Q: How can a binder cover exposed hydrophobic side chains on a helical surface while accommodating the charged ones around them? That is the problem at this site on a TfoX/Sxy family protein from Rhodobacterales.

The target: MDQHSIAVGKLKNIGPTVARRLNEIGIHSKSDLERVGVVTAYCEVKQRYPEASIPVCYYLYSLEGALKNQHWDEIGDDVKLSLKERANRFWNALS

The starting nanobody: EVQLVESGGGLVQAGGSLRLSCAASGFTVSDYTMGWYRQAPGKQRVVVASILLAGSTIYANSVKGRFTISRDNAKNTVYLQMNSLKPEDTAVYYCARIIPTELGSLDSWGQGTQVTVSS

Computed backbone of the complex, before any changes:
């Protein structure tokens, strides 16, 4: 039950703009983000906001850090690479 | 246990229409990204249409404007409405659940349904 999960806007790295965009795709809590997954959430937001000025890689790293309660710039280089590769593969499976 | 069962294929004249259905069990279709793929003999499966969690849709250029992906959450079913069919649309059509993983993006497949479009 998501009623007791942390609101997604309260998570580390998640400001009002990102929280709103996640809410628009049905992600309101940490539990929702865990269920959907960082890669899927990123790709769904990217589809809705293809012209956004927010750096694409920063967005992906911020969501991963939010789940791990870790600042986005402290995510290891190996994890960043894995996230980017999974995001690219997922995106290619959609189009 | 995850199962996907496609139906609705058949033989149709060029310019005709078909509606494919993908009945899902073992999971809720609205919780995942779902897609339709097709495979002509001797070729690789290619994406035709995808429907994302929030209901956004993505189409291959070759079918845009002619095909529509949709879902009915009450029936736990994903559909592909195919209009203005062409002979090059002839293929086995597969429904898939799309989950990004370390090994790839496709988690589960149906058995497929044949669509044959005659001139």
């Amino acid at each position: 039950m998501d009623q007791h999960s942390i609101a997604v806007g309260k998570l580390k790295n998640i400001g009002p703009t990102v929280a709103r965009r996640l809410n628009e795709i049905g992600i309101h809590s940490k539990s929702d983000l865990e269920r959907v997954g960082v890669v899927t959430a990123y790709c769904e937001v990217k589809q809705r906001y293809p012209e956004a000025s927010i750096p694409v890689c920063y967005y992906l790293y911020s969501l991963e850090g939010a789940l791990k309660n870790q600042h986005w710039d402290e995510i290891g280089d190996d994890v960043k690479l894995s996230l980017k590769e999974r995001a690219n593969r997922f995106w290619n499976a959609l189009s | 246990e995850v199962q996907l069962v496609e139906s609705g294929g058949g033989l149709v004249q060029a310019g005709g229409s078909l509606r494919l259905s993908c009945a899902a069990s073992g999971f809720t279709v609205s919780d995942y990204t779902m897609g339709w793929y097709r495979q002509a003999p001797g070729k690789q499966r290619v994406v035709v249409a995808s429907i994302l969690l929030a209901g956004s849709t993505i189409y291959a250029n070759s079918v845009k404007g002619r095909f529509t992906i949709s879902r009915d959450n009450a029936k736990n079913t994903v559909y592909l409405q195919m209009n203005s069919l062409k002979p090059e649309d002839t293929a086995v059509y597969y429904c898939a659940r799309i989950i990004p993983t370390e090994l790839g993006s496709l988690d589960s497949w149906g058995q497929g349904t044949q669509v044959t479009v005659s001139s």

A: It has to balance burying nonpolar surface against the cost of stripping water from charges. All structures and binding changes here are computed predictions, not observations. Numbering runs sequentially along each chain, without an antibody scheme. Each step makes replacements in the parent sequence, the best nanobody so far.

Q: Ile58 in CDR2 rests against target Gln47, Leu94 and Ser95, while Gly104 in CDR3 grazes target Arg89. What do Ile58His and Gly104Lys do together?

A: They are predicted to impair binding, so the starting sequence stays. No reliable pose emerges, and neither replacement can be blamed alone.

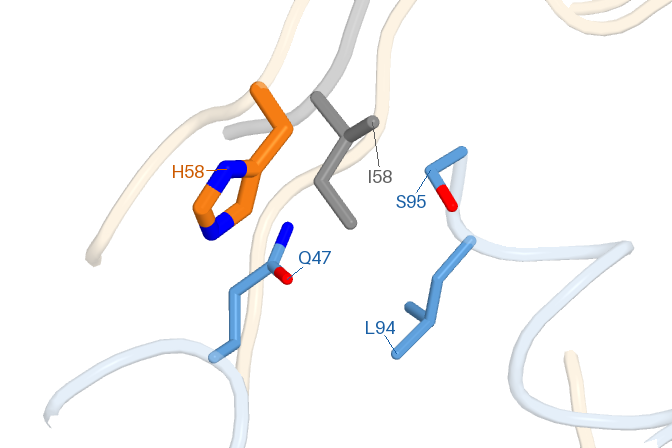
Ile58His beside target Gln47, Leu94 and Ser95, with the old side chain gray, the new one orange and target residues blue. Here and below, any dashes link polar atoms that lie close in one sampled model; a bond that most other predictions lack is treated as absent in the text.

Q: What about Ser56Tyr with Thr101Asp? The serine brushes target Gln47 and Arg48, and the threonine's backbone hydrogen-bonds to target Arg89.

A: This pair is also predicted to impair binding. The variant's placement is uncertain, leaving the cause open.

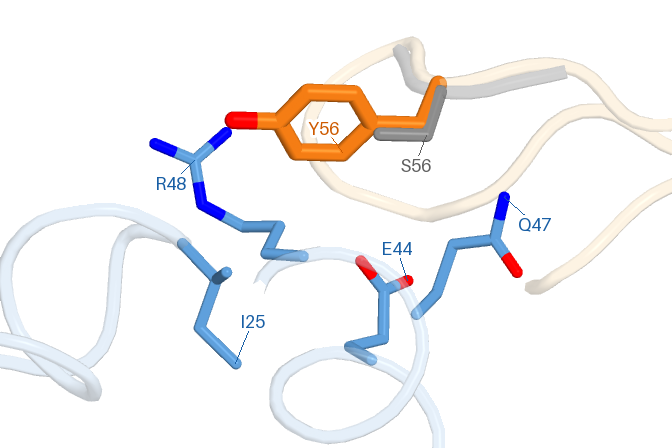
Ser56Tyr, overlaid on the parent's pose, near target Glu44, Gln47 and Arg48.

Q: And Ser56Asp alone, at that same lightly engaged serine?

A: It is predicted to improve binding and enters the parent sequence. Asp56 lies against target Arg48 and forms a salt bridge with it, which probably outweighs repulsion from nearby target Glu44. The binder's Leu53 also gains contact with target Thr40.

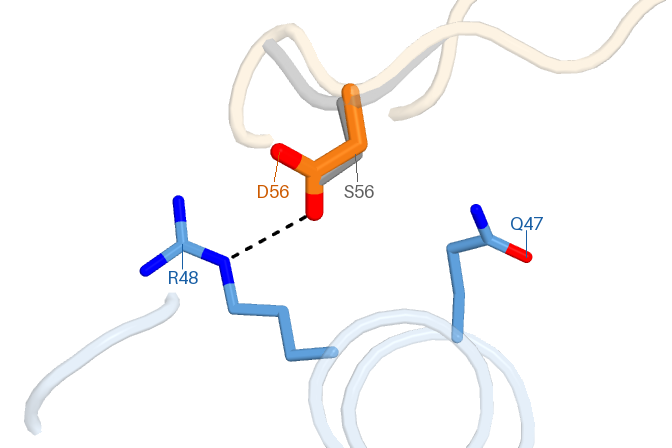
Ser56Asp with target Gln47 and Arg48.

Q: Gly104Ala adds a methyl group where glycine skims target Arg89. What follows?

A: Predicted binding is impaired, so glycine stays. Alanine finds no lasting contact, and binder Thr101 loses its backbone hydrogen bond to target Arg89. The loop may need a conformation that glycine adopts more easily.

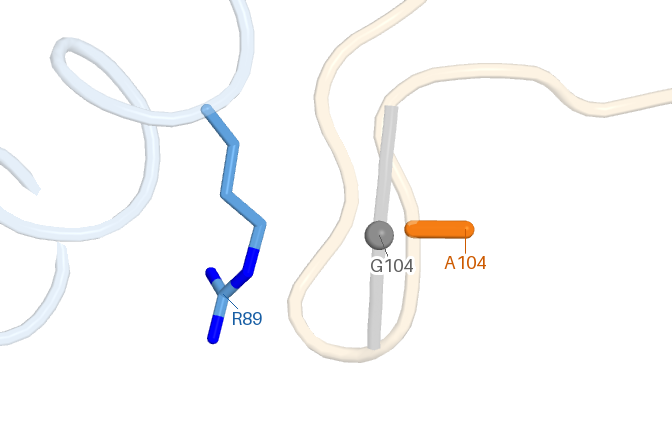
Gly104Ala with target Arg89.

Q: Ile99 in CDR3 has only marginal contact with target Phe90. How does Ile99Tyr fare?

A: It is predicted to impair binding greatly and is dropped. There is no dependable pose to explain this, though isoleucine may help shape the loop.

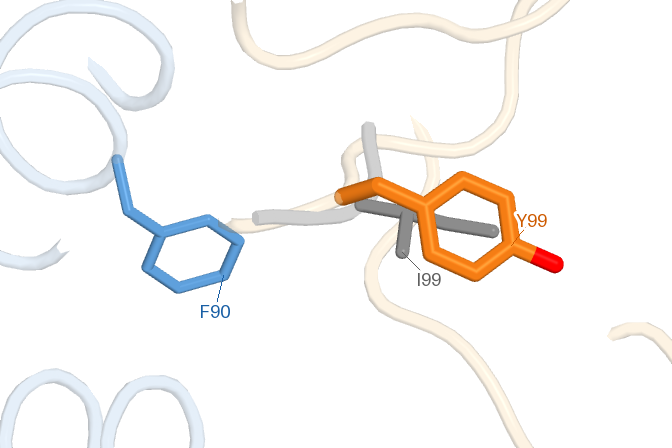
Ile99Tyr with target Phe90.

Q: Ala54 in CDR2 touches target Ile25, and its backbone hydrogen-bonds to target Glu44. What does Ala54Trp do?

A: A large impairment of binding is predicted, and alanine remains. The pose is unresolved, but an indole ring plausibly cannot fit where a methyl group sits.

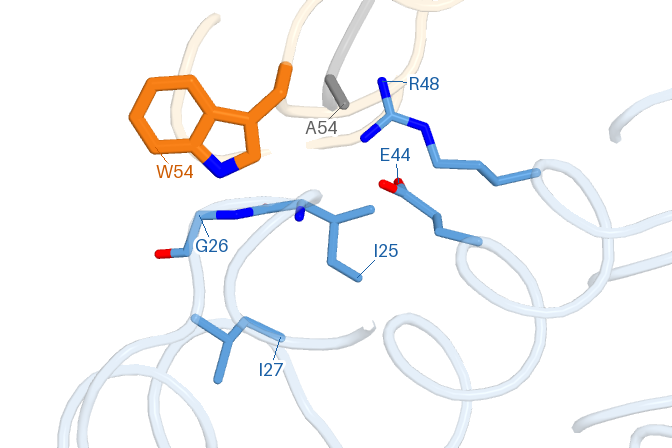
Ala54Trp among target Ile25, Glu44 and Arg48.

Q: Pro100 in CDR3 lies against target Val39 and Phe90. What about Pro100Tyr?

A: This too is predicted to impair binding severely, leaving the parent sequence unchanged. Without a trustworthy pose, crowding by the aromatic ring is only a guess.

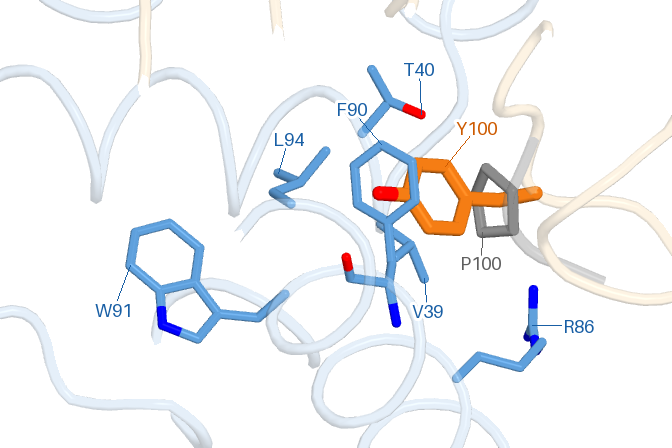
Pro100Tyr, overlaid on the parent's pose, near target Val39, Arg86 and Phe90.

Q: The next step pairs Thr33Val in CDR1 with Ser105Val in CDR3. Both old residues touch target Phe90, and the serine hydrogen-bonds to the backbone of target Arg89 and Phe90. What happens?

A: The pair is predicted to improve binding, and both are carried forward. Val33 contacts target Phe90 and Leu94, while Val105 meets target Arg89 and Ala93. Binder Thr57 gains a backbone hydrogen bond to target Gln47, although binder Glu102 loses its hydrogen bond to target Ser82 and salt bridge to target Arg86. Nonpolar side chains probably suit this hydrophobic patch better than hydroxyls, but the credit cannot be divided.

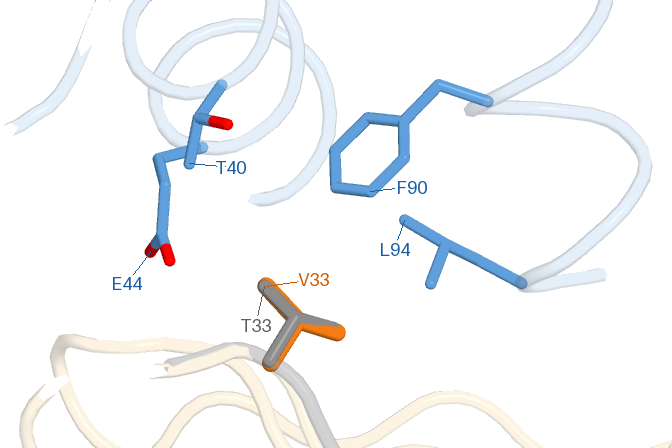
Thr33Val with target Thr40, Glu44, Phe90 and Leu94.

Q: Leu53 in CDR2 contacts target Val36, Thr40 and Glu44, with a backbone hydrogen bond to that glutamate. Does Leu53Ile matter?

A: It is predicted to improve binding and joins the parent sequence. The bond to target Glu44 survives, but the side-chain packing recedes and binder Thr57 loses its hydrogen bond. These contacts do not explain the gain.

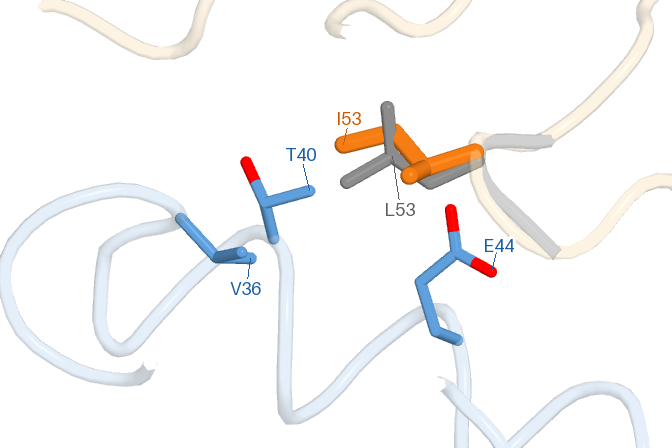
Leu53Ile with target Val36, Thr40 and Glu44.

Q: What of Leu52Gln with Ile98Leu? Leu52 in CDR2 sits against target Glu44, Gln47 and Leu94, and Ile98 in CDR3 against target Phe90 and Leu94.

A: Together they are predicted to impair binding sharply, so neither is kept. Both positions lose target Leu94, as does binder Val33. Uncovering that leucine may be the main cost, despite a salt bridge gained between binder Asp31 and target Arg35.

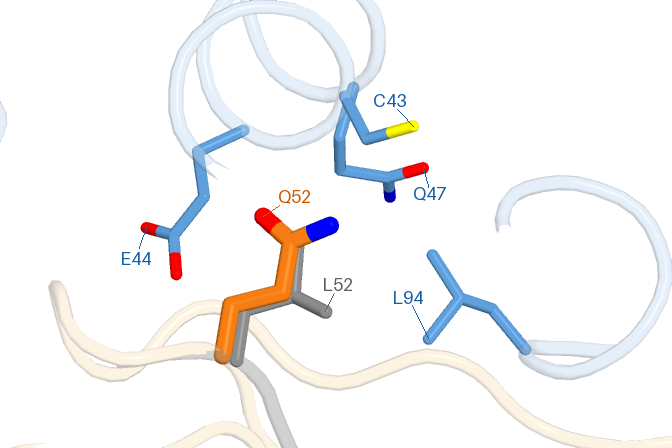
Leu52Gln with target Glu44, Gln47 and Leu94.

Q: Binder Thr101 now only grazes target Arg86. What does Thr101Gly do?

A: Binding is predicted to be greatly impaired, and threonine stays. No clear pose results. Perhaps glycine loosens a loop that threonine helps organize.

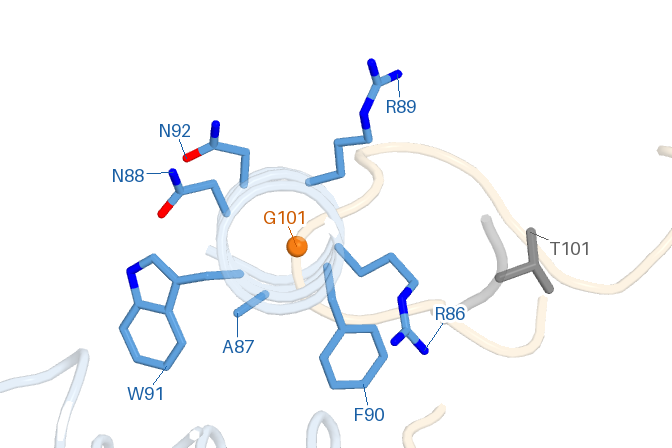
Thr101Gly, overlaid on the parent's pose, near target Arg86, Arg89 and Phe90.

Q: Leu103 in CDR3 has no persistent target contact. And Leu103Val?

A: Predicted binding is essentially unchanged, so the parent sequence keeps leucine. Valine merely brushes target Arg89, consistent with a peripheral position.

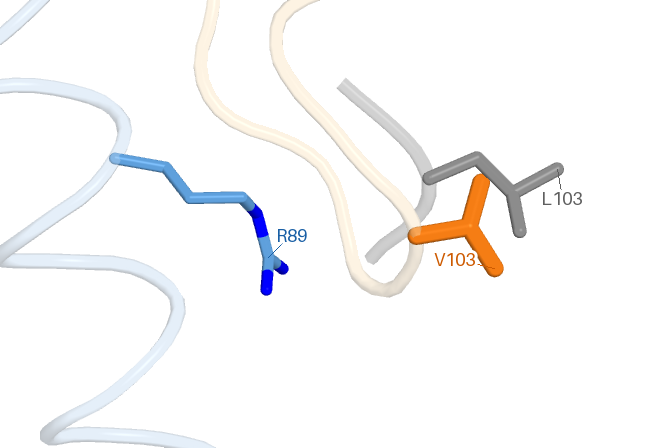
Leu103Val with target Arg89.

Q: Binder Pro100 still rests on target Val39 and Phe90. How does Pro100Glu fare?

A: The replacement is predicted to improve binding and is retained. Glutamate keeps both contacts and adds packing and a salt bridge with target Arg86. Its slim, flexible chain probably covers the nonpolar surface while delivering a charge that tyrosine lacks. Binder Thr57 also regains its hydrogen bond, though binder Asp56 and Val105 lose some packing.

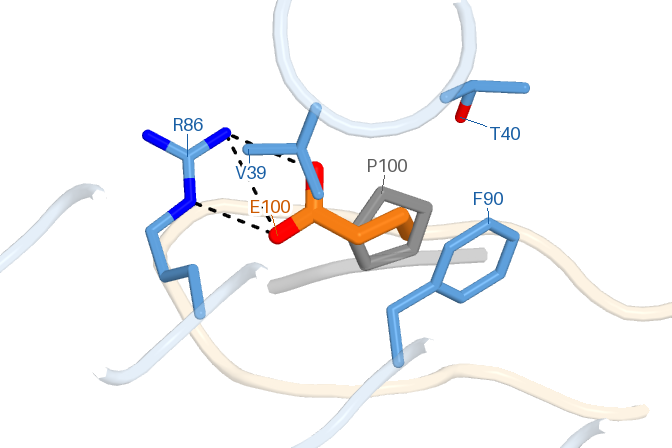
Pro100Glu with target Val39, Arg86 and Phe90.

Q: Consider Ala54Ser with Asp56Asn. The alanine touches target Ile25 and bonds to target Glu44 through its backbone, while the aspartate pairs with target Arg48. What results?

A: This step is predicted to impair binding and is set aside. Ser54 adds a hydrogen bond to target Glu44, but Asn56 gives up the salt bridge. That loss may dominate, although this pair cannot establish it.

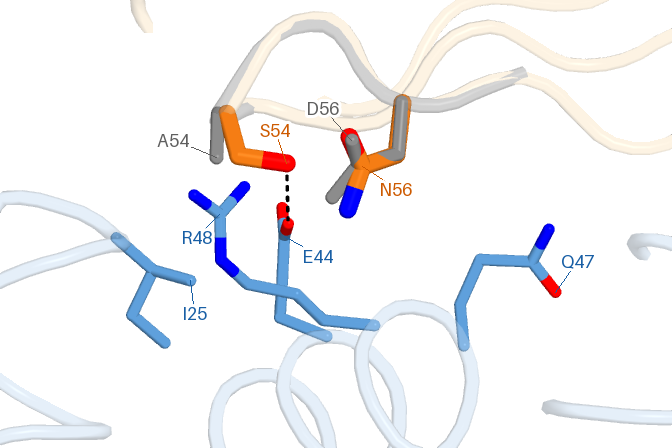
Ala54Ser and Asp56Asn with target Ile25, Glu44, Gln47 and Arg48.

Q: Binder Val105 now leans on target Phe90. What about Val105Trp?

A: The prediction is impaired binding, so valine remains. Tryptophan spans target Arg89, Phe90 and Ala93, but binder Val33 loses contact with that phenylalanine. The larger ring may gain its surface at a neighbor's expense.

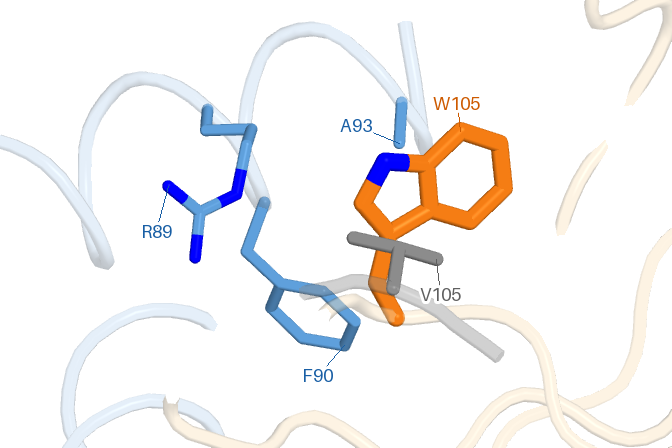
Val105Trp with target Arg89, Phe90 and Ala93.

Q: Binder Asp56 bridges to target Arg48 but sits near the like charge of target Glu44. What does Asp56Ile do?

A: It is predicted to impair binding heavily and is discarded. Isoleucine lies against target Gln47 and Arg48, which apparently cannot make up for the salt bridge. Binder Val33 also loses target Leu94, and binder Thr57 its hydrogen bond.

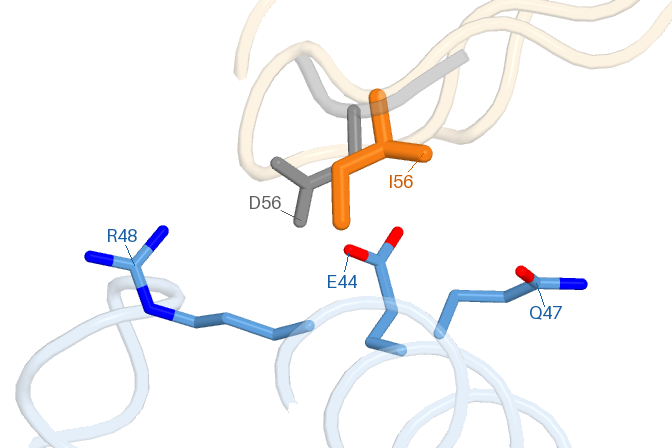
Asp56Ile with target Glu44, Gln47 and Arg48.

Q: And Ile98Leu with Gly104Asp? The isoleucine covers target Phe90 and Leu94, and the glycine just reaches target Arg89.

A: These are predicted to impair binding, so the parent sequence stands. Leu98 keeps both contacts and adds target Ala93, while Asp104 finds no stable partner. Contacts elsewhere are both gained and lost. Removing glycine may again disturb the loop, but the two effects are not separated.

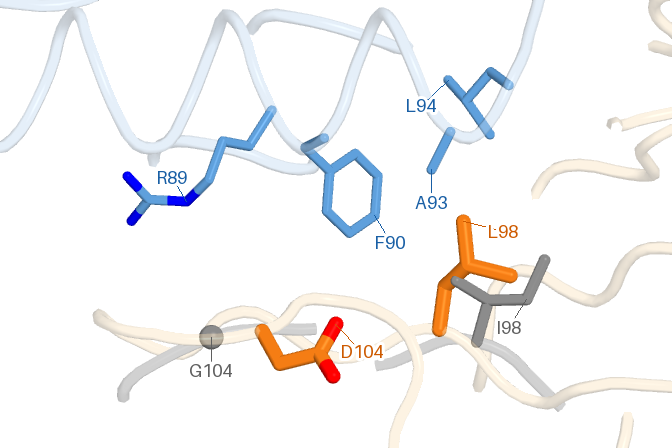
Ile98Leu and Gly104Asp with target Arg89, Phe90, Ala93 and Leu94.

Q: What does Asp56Asn do alone, at the aspartate paired with target Arg48?

A: It is predicted to impair binding, and aspartate stays. Asparagine only skims target Glu44, Gln47 and Arg48. Since the two side chains are similar in shape, charge is probably what matters here.

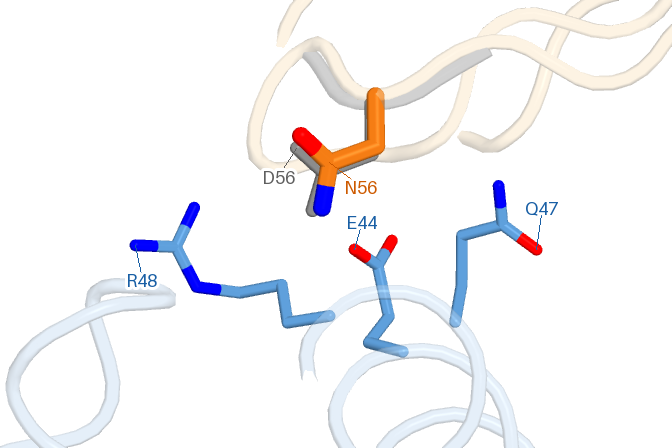
Asp56Asn with target Glu44, Gln47 and Arg48.

Q: Which variant ranks highest overall?

A: The one carrying Thr33Val, Leu53Ile, Ser56Asp, Pro100Glu and Ser105Val, which together are predicted to improve binding greatly over the start.

Its sequence: EVQLVESGGGLVQAGGSLRLSCAASGFTVSDYVMGWYRQAPGKQRVVVASILIAGDTIYANSVKGRFTISRDNAKNTVYLQMNSLKPEDTAVYYCARIIETELGVLDSWGQGTQVTVSS

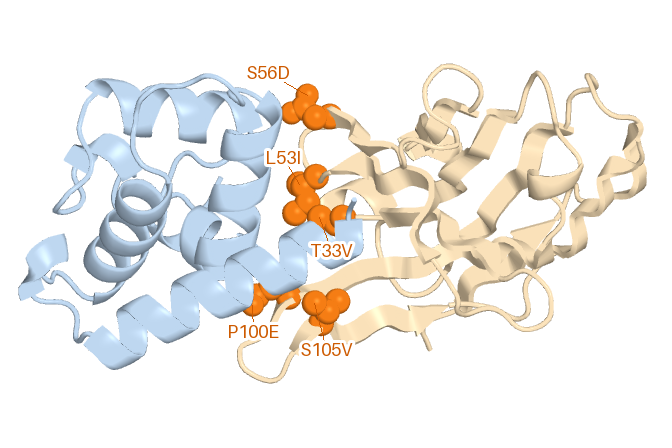
The final complex, with the target pale blue, the binder pale orange and side chains that differ from the start as orange spheres.

Q: What does this target want from a binder?

A: The predictions favor a hydrophobic center flanked by acidic side chains. On the binder, modestly sized Val33, Ile98 and Val105 cover the patch formed by target Phe90 and Leu94, with Val47 and Ile58 also contacting that leucine. Binder Asp56 pairs with target Arg48, and binder Glu100 and Glu102 with target Arg86.

Hydrogen bonds complete the modelled fit. Binder Tyr37 and Ser50 reach the backbone of target Ala93 and Leu94, respectively, while the backbones of binder Ile53 and Ala54 hold target Glu44.

The predictions disfavor large aromatics at binder positions 54, 99, 100 and 105, removing the charge at 56, and changes that uncover target Leu94. They also favor keeping binder Ile99, Thr101 and Gly104, which make little target contact but may keep CDR3 in shape.